Side-chain substitutions in a minibinder against a Peptoniphilus geranyltranstransferase family protein

The target, possibly a single domain of this Peptoniphilus protein, had the sequence: MNRFDTRLKEYYNSIQLAAEELRESMVYSLFTGGKRIRPRIFYTVLEDLHYKGEADFYFAAAMESIHTYSLIHDDLPAMDDDDMRRGQPTNHKKFNEALAILAGDGLLSQAGELAAQGAMLEPKGGILAMTYLFKAAGTTGMVDGQTLDIREGASSGDEVIYSKKTGALLGGCFAMAGALSGKDSSFCDKLYRVGETLGISYQFQDDYLDLVEDGKDGEQAFFTDKAERYTSECLGLLKELGEFPETEALILKILKRDR

The starting design, a minibinder of 84 residues, had the sequence: SDYWWEEEGGFNGAVAEFVENLLNQALENGTPAEQEAAAAVLAFIQSIPLKDFTDDHIDTVLAMLKDKGLKKIKAGAKDFARDI

The site was rich in basic residues but also offered hydrophobic and acidic patches. Binder Trp4 and Trp5 lay against target Phe4, Tyr43 and their neighbours, while the binder's first helix reached target Ile37, Ile254 and Arg86. The binder's C-terminal end met the target loops carrying Lys35 and Arg86, along with a helical face bearing Asp206, Asp210 and Glu213.

All structures and changes in binding described here were predicted by computation, and none was measured. Each variant was made from and compared with the reference, meaning the best design up to that point.

1. S1L+D83V altered both ends of the binder. Ser1 had formed a backbone hydrogen bond to target Glu47, and Asp83 a salt bridge with target Arg86. In summary, the prediction was a large setback. The variant could not be placed reliably on the target. Removing a carboxylate beside an arginine was a plausible cause, although the effects of the two substitutions could not be separated.

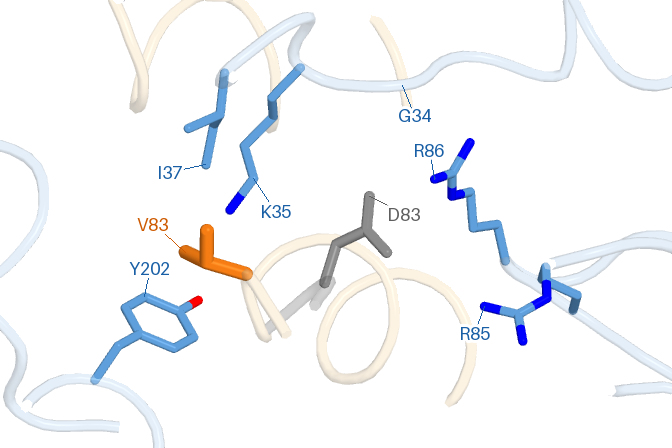
D83V laid onto the reference pose, with the old side chain in gray, the new one in orange and target residues, including Lys35, Arg85 and Arg86, in blue. Only one of the repeated predictions is pictured each time, with dashes for its possible hydrogen bonds; the text counts only contacts that most of the models share.

2. F80A removed a ring in the binder's fourth helix that had rested on target Gly33, Gly34 and Lys35. The variant was predicted to bind about as well as the reference and was not kept. Ala80 only grazed target Lys35 and Arg86. Binder Phe11, Leu22 and Asp79 gained packing, while Glu8 and Asp55 lost salt bridges, so the gains and losses may have cancelled.

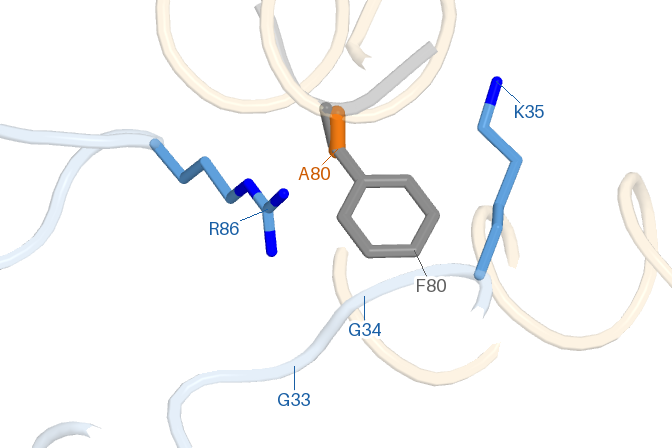
F80A beside target Gly33, Gly34, Lys35 and Arg86.

3. F80S+I84Q put polar side chains in place of the same ring and of the binder's terminal isoleucine, which had lightly touched target Arg38, His67, Thr166 and Gln203. The computed verdict was a loss. No dependable pose emerged. Since the ring had proved dispensable, the cost may have come from serine's weak helix preference or from the loss of a hydrophobic terminus.

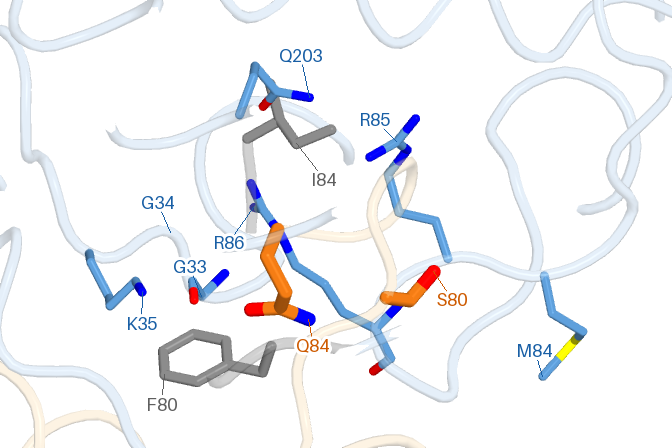
F80S+I84Q laid onto the reference pose, near target Lys35, Arg85, Arg86 and Gln203.

4. I84T changed only the terminal residue, with its glancing contacts to target Arg38, His67, Thr166 and Gln203. The predicted result was a setback, and the binding geometry was uncertain. Threonine retains the branching of isoleucine but is smaller and more polar, suggesting that this side chain mattered more than its sparse contacts implied.

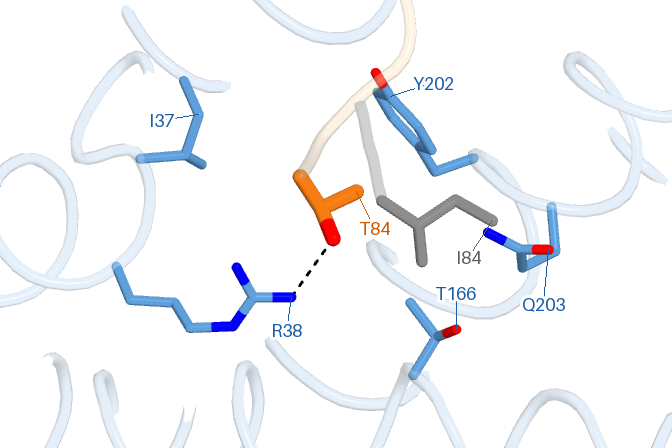
I84T among target Ile37, Arg38, Thr166, Tyr202 and Gln203.

5. L62M replaced a leucine in the binder's third helix that had packed against target Arg259. Modelled binding was neither clearly stronger nor weaker, and the reference stood. Met62 made no persistent contact with the target, so the original packing probably contributed little.

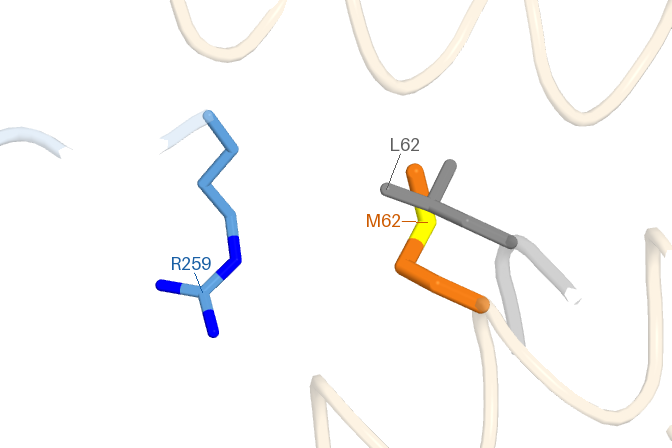
L62M beside target Arg259.

6. E8D+F18H changed binder Glu8, a loop residue that had hydrogen-bonded to target Asn2 and paired with Arg40, and binder Phe18, which had leaned on target Arg86 from the first helix. The computed verdict was a large gain, and this variant became the reference. Asp8 kept the salt bridge but not the hydrogen bond, whereas His18 kept the packing and added a hydrogen bond to the Arg86 backbone. Binder Phe11, Leu22 and Gln25 also gained contacts with target Lys35, Gly87 and Gln88, respectively. A ring able to hydrogen-bond may suit this target loop, but neither substitution was tested alone.

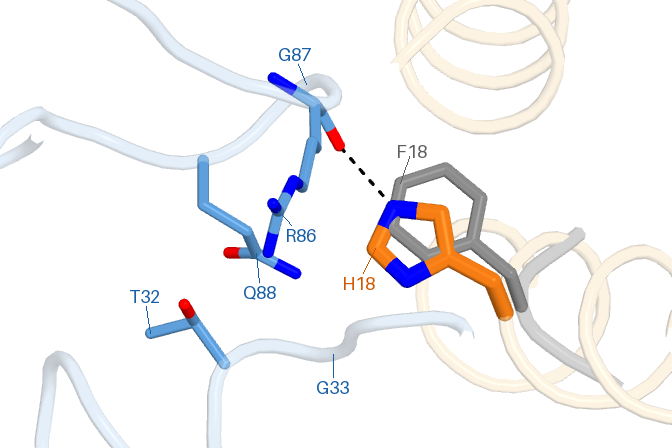
F18H beside target Thr32, Gly33, Arg86, Gly87 and Gln88.

7. F80P+A81L altered adjacent residues of the binder's fourth helix. Phe80 had covered target Gly33, Gly34, Lys35 and Arg86, and the Ala81 backbone had hydrogen-bonded to Lys35. The pair amounted to a large predicted setback, with no well-defined complex. Proline may have distorted the helix, or leucine may have crowded its approach to the target loop.

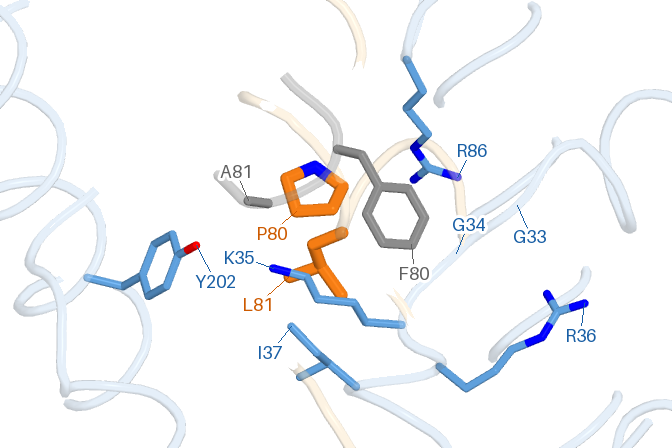
F80P+A81L laid onto the reference pose, near target Gly33 to Ile37, Arg86 and Tyr202.

8. D83L replaced an aspartate that, in the current reference, formed salt bridges with target Arg85 and Arg86 and a backbone hydrogen bond to Lys35. The variant was expected to be a much weaker binder, and its position on the target was unresolved. Leucine offers no charge to complement the arginines. Together with the earlier variant containing D83V, this pointed to a need for an acidic side chain here.

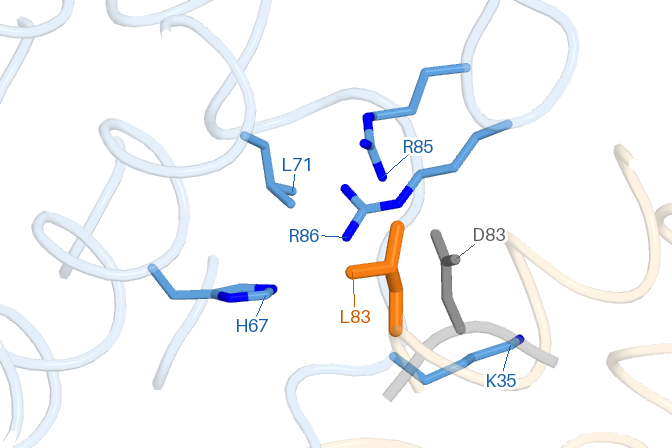
D83L among target Lys35, His67, Leu71, Arg85 and Arg86.

9. D56V+F80A combined a change at binder Asp56, a third-helix residue without lasting target contacts, with removal of the Phe80 ring from target Gly33, Gly34, Lys35 and Arg86. The predicted verdict was a gain, and both substitutions were carried forward. Ala80 packed only against Arg86, while binder Val15 and His18 gained contacts with target Lys35 and Gly33, respectively. Binder Ile58 and Asp59 lost their contacts with target Arg259. The smaller residue may have let the first helix settle against the target loop. However, F80A alone had been neutral in the starting design, so the gain could have depended on D56V or on the intervening E8D+F18H.

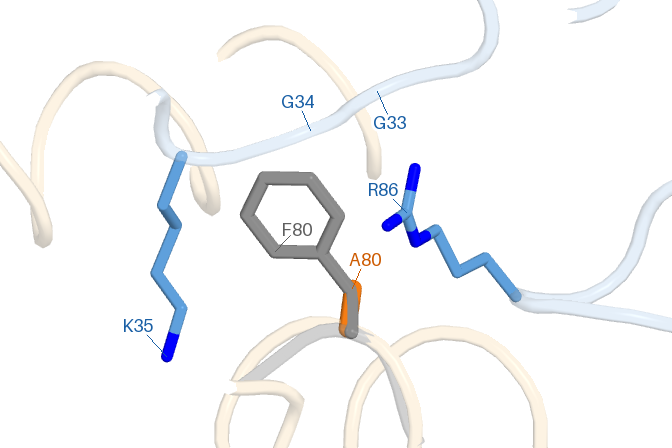
F80A, made together with D56V, beside target Gly33, Gly34, Lys35 and Arg86.

10. W4D removed a binder tryptophan that had packed against target Arg3, Phe4, Arg7, Tyr43 and Phe57, with its backbone hydrogen-bonded to those of Arg3 and Phe4. In summary, a large setback was predicted. No reliable pose was obtained. A short, charged aspartate presumably could not replace the broad indole surface against aromatic rings, even with arginines nearby.

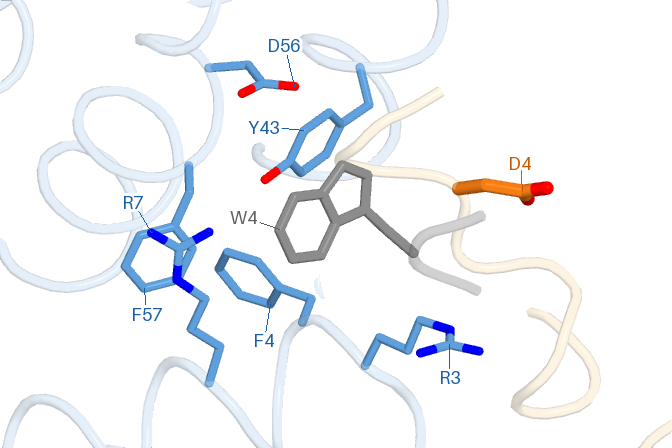
W4D laid onto the reference pose, near target Arg3, Phe4, Arg7, Tyr43 and Phe57.

11. I84L exchanged the terminal isoleucine for its isomer. In this reference, Ile84 sat against target Ile37, Thr166, Leu170 and Tyr202 and made a backbone hydrogen bond to Arg38. The variant was modelled as a far weaker binder. Leu84 touched target Tyr202 and Ile254, the pose shifted, and binder Tyr3 and Val15 lost contacts, although Asp83 gained a salt bridge with target Arg85. Alongside the earlier polar replacements, this suggested that the pocket selected for shape as well as hydrophobicity.

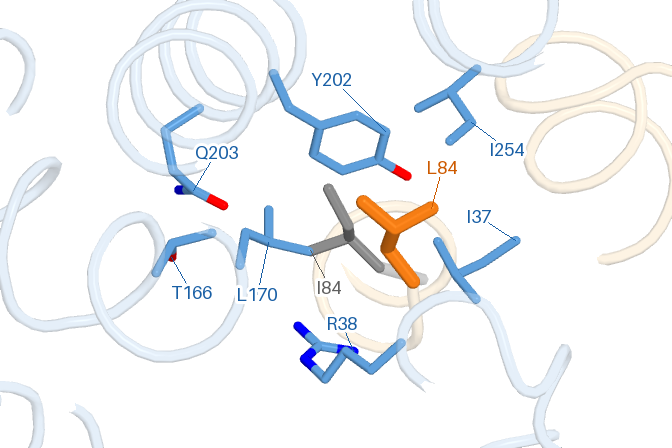
I84L among target Ile37, Thr166, Leu170, Tyr202 and Ile254.

12. F11W+Q25K modified the binder's first helix, where Phe11 had contacted target Lys35, Ile37, Arg40, Leu250, Lys253 and Ile254, and Gln25 had hydrogen-bonded to target Gln88. The computed verdict was a loss. Trp11 retained the same partners, but Lys25 scarcely reached Gln88, and binder Ala14, Leu22 and Ile84 each lost some packing. The bulkier ring, the missing hydrogen bond or an added positive charge near a basic surface could each have been responsible.

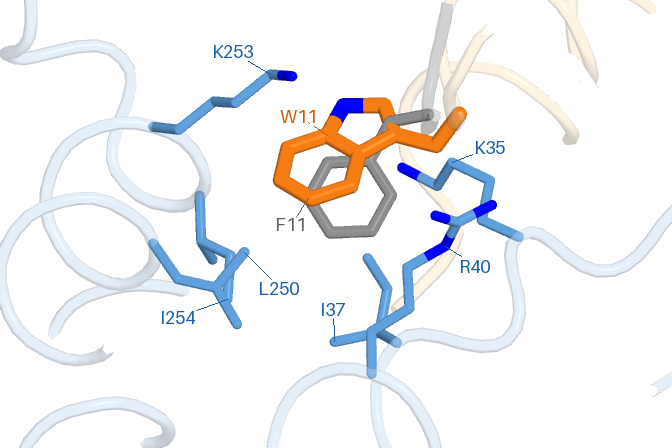
F11W among target Lys35, Ile37, Arg40, Leu250, Lys253 and Ile254.

13. N12V replaced an asparagine early in the binder's first helix that had no sustained contact with the target. The predicted outcome was a large setback, with no trustworthy placement of the binder. The contacts did not explain this result, though a β-branched valine may have disturbed the local fold.

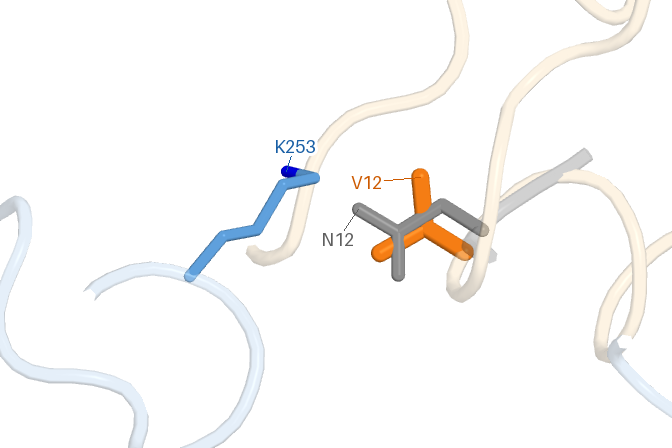
N12V laid onto the reference pose, near target Lys253.

14. Y3D introduced an acid where binder Tyr3 had lain against target Arg3 and made a backbone hydrogen bond to it. Relative to the reference, the variant was predicted to bind far more weakly. Asp3 formed a salt bridge with Arg3, but the former contacts disappeared, as did the backbone hydrogen bond between binder Trp4 and target Phe4. Binder Asp8 and His18 also lost packing. The new ion pair apparently could not compensate for a less well seated N-terminal loop.

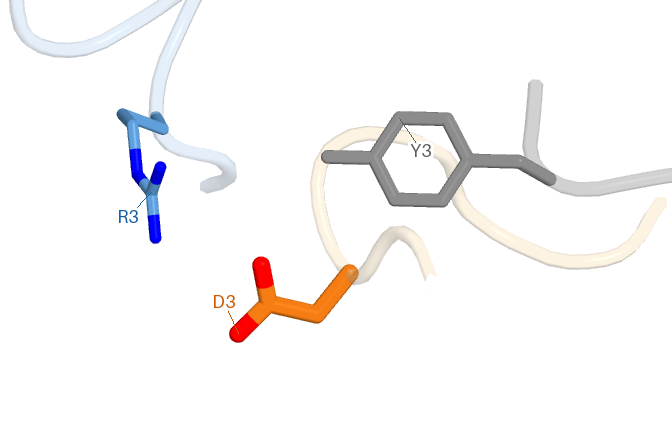
Y3D beside target Arg3, with the reference binder laid onto the variant's pose.

15. W4D+W5F changed both neighbouring tryptophans. Binder Trp4 had occupied the patch around target Phe4 and Phe57, while Trp5 had contacted target Asn2, Phe4, Arg36, Pro39, Arg40 and Tyr43. The modelled verdict was a large loss, and the pose was indeterminate. W4D alone had been enough for such a result, so the tolerance for phenylalanine at position 5 remained unknown.

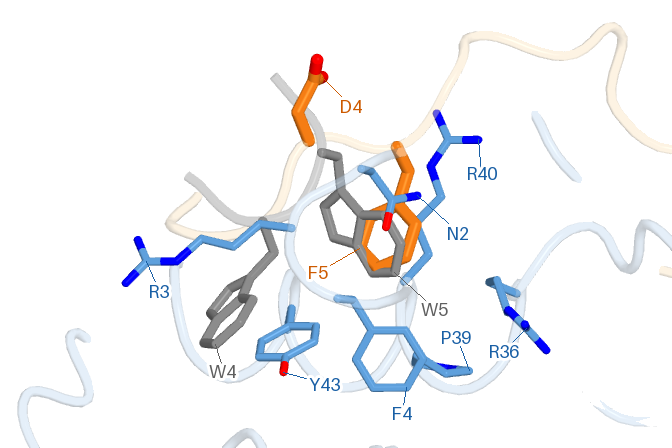
W4D+W5F among target Arg3, Phe4, Arg36, Pro39, Arg40 and Tyr43.

16. F11L placed a smaller, aliphatic side chain where binder Phe11 had met target Lys35, Ile37, Arg40, Leu250, Lys253 and Ile254. In summary, the prediction was an improvement, and the variant became the reference. Leu11 retained only Lys35, Lys253 and Ile254 as partners, so more extensive contact was not the explanation. Leucine may have fitted more easily or better supported the helix, either of which would be consistent with the loss for the variant containing F11W.

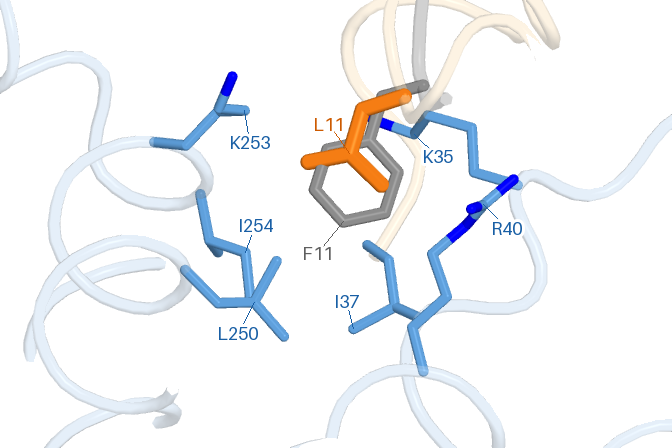
F11L among target Lys35, Ile37, Arg40, Leu250, Lys253 and Ile254.

17. R82K conserved a positive charge in the binder's fourth helix. Arg82 had formed salt bridges with target Asp206, Asp210 and Glu213, packed against Leu209, and hydrogen-bonded to Tyr202 and the Asp206 backbone. The variant was computed to be a much weaker binder. Lys82 kept its backbone hydrogen bond to Tyr202 and the aspartate salt bridges but lost the other contacts, and binder Ile84 parted from target Thr166. The broad guanidinium group of arginine probably spanned this acidic patch in a way that a single amino group could not.

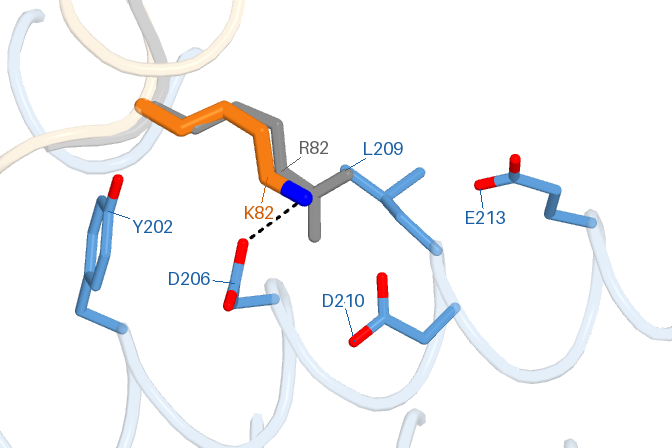
R82K beside target Tyr202, Asp206, Leu209, Asp210 and Glu213.

The best design overall carried E8D+F11L+F18H+D56V+F80A. It was predicted to bind far better than the starting design, and its interface was modelled with confidence.

Its sequence was: SDYWWEEDGGLNGAVAEHVENLLNQALENGTPAEQEAAAAVLAFIQSIPLKDFTDVHIDTVLAMLKDKGLKKIKAGAKDAARDI

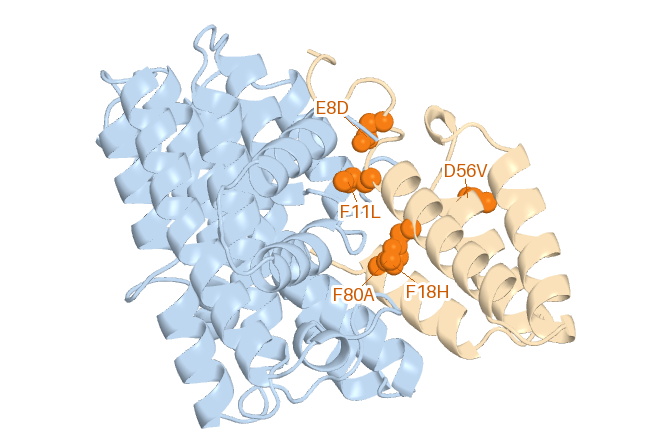
The whole final complex, with the target in pale blue, the binder in pale orange and the side chains that differ from the start as orange spheres.

Taken together, the predictions favored a binder anchored at both ends. At the N-terminus, this meant aromatic residues: Tyr3 against target Arg3, and Trp4 on the patch around target Phe4 and Tyr43. Binder Trp5 shared that patch but was never varied alone. At the C-terminus, they favored Arg82 for the target's acidic helix, Asp83 for the loop bearing target Arg85 and Arg86, and specifically isoleucine at position 84 for the pocket lined by target Ile37, Leu170 and Tyr202.

Between these anchors, leucine was preferred to phenylalanine at binder position 11. Asp8 with His18, and Val56 with Ala80, were favored as pairs, while position 62 tolerated methionine. The predictions argued against making position 83 hydrophobic, making position 84 polar, placing valine at position 12 or combining proline and leucine at positions 80 and 81. They also disfavored trading the aromatic residues at positions 3 and 4 for aspartate, despite the basic surroundings, and even the conservative exchanges R82K and I84L carried large predicted costs.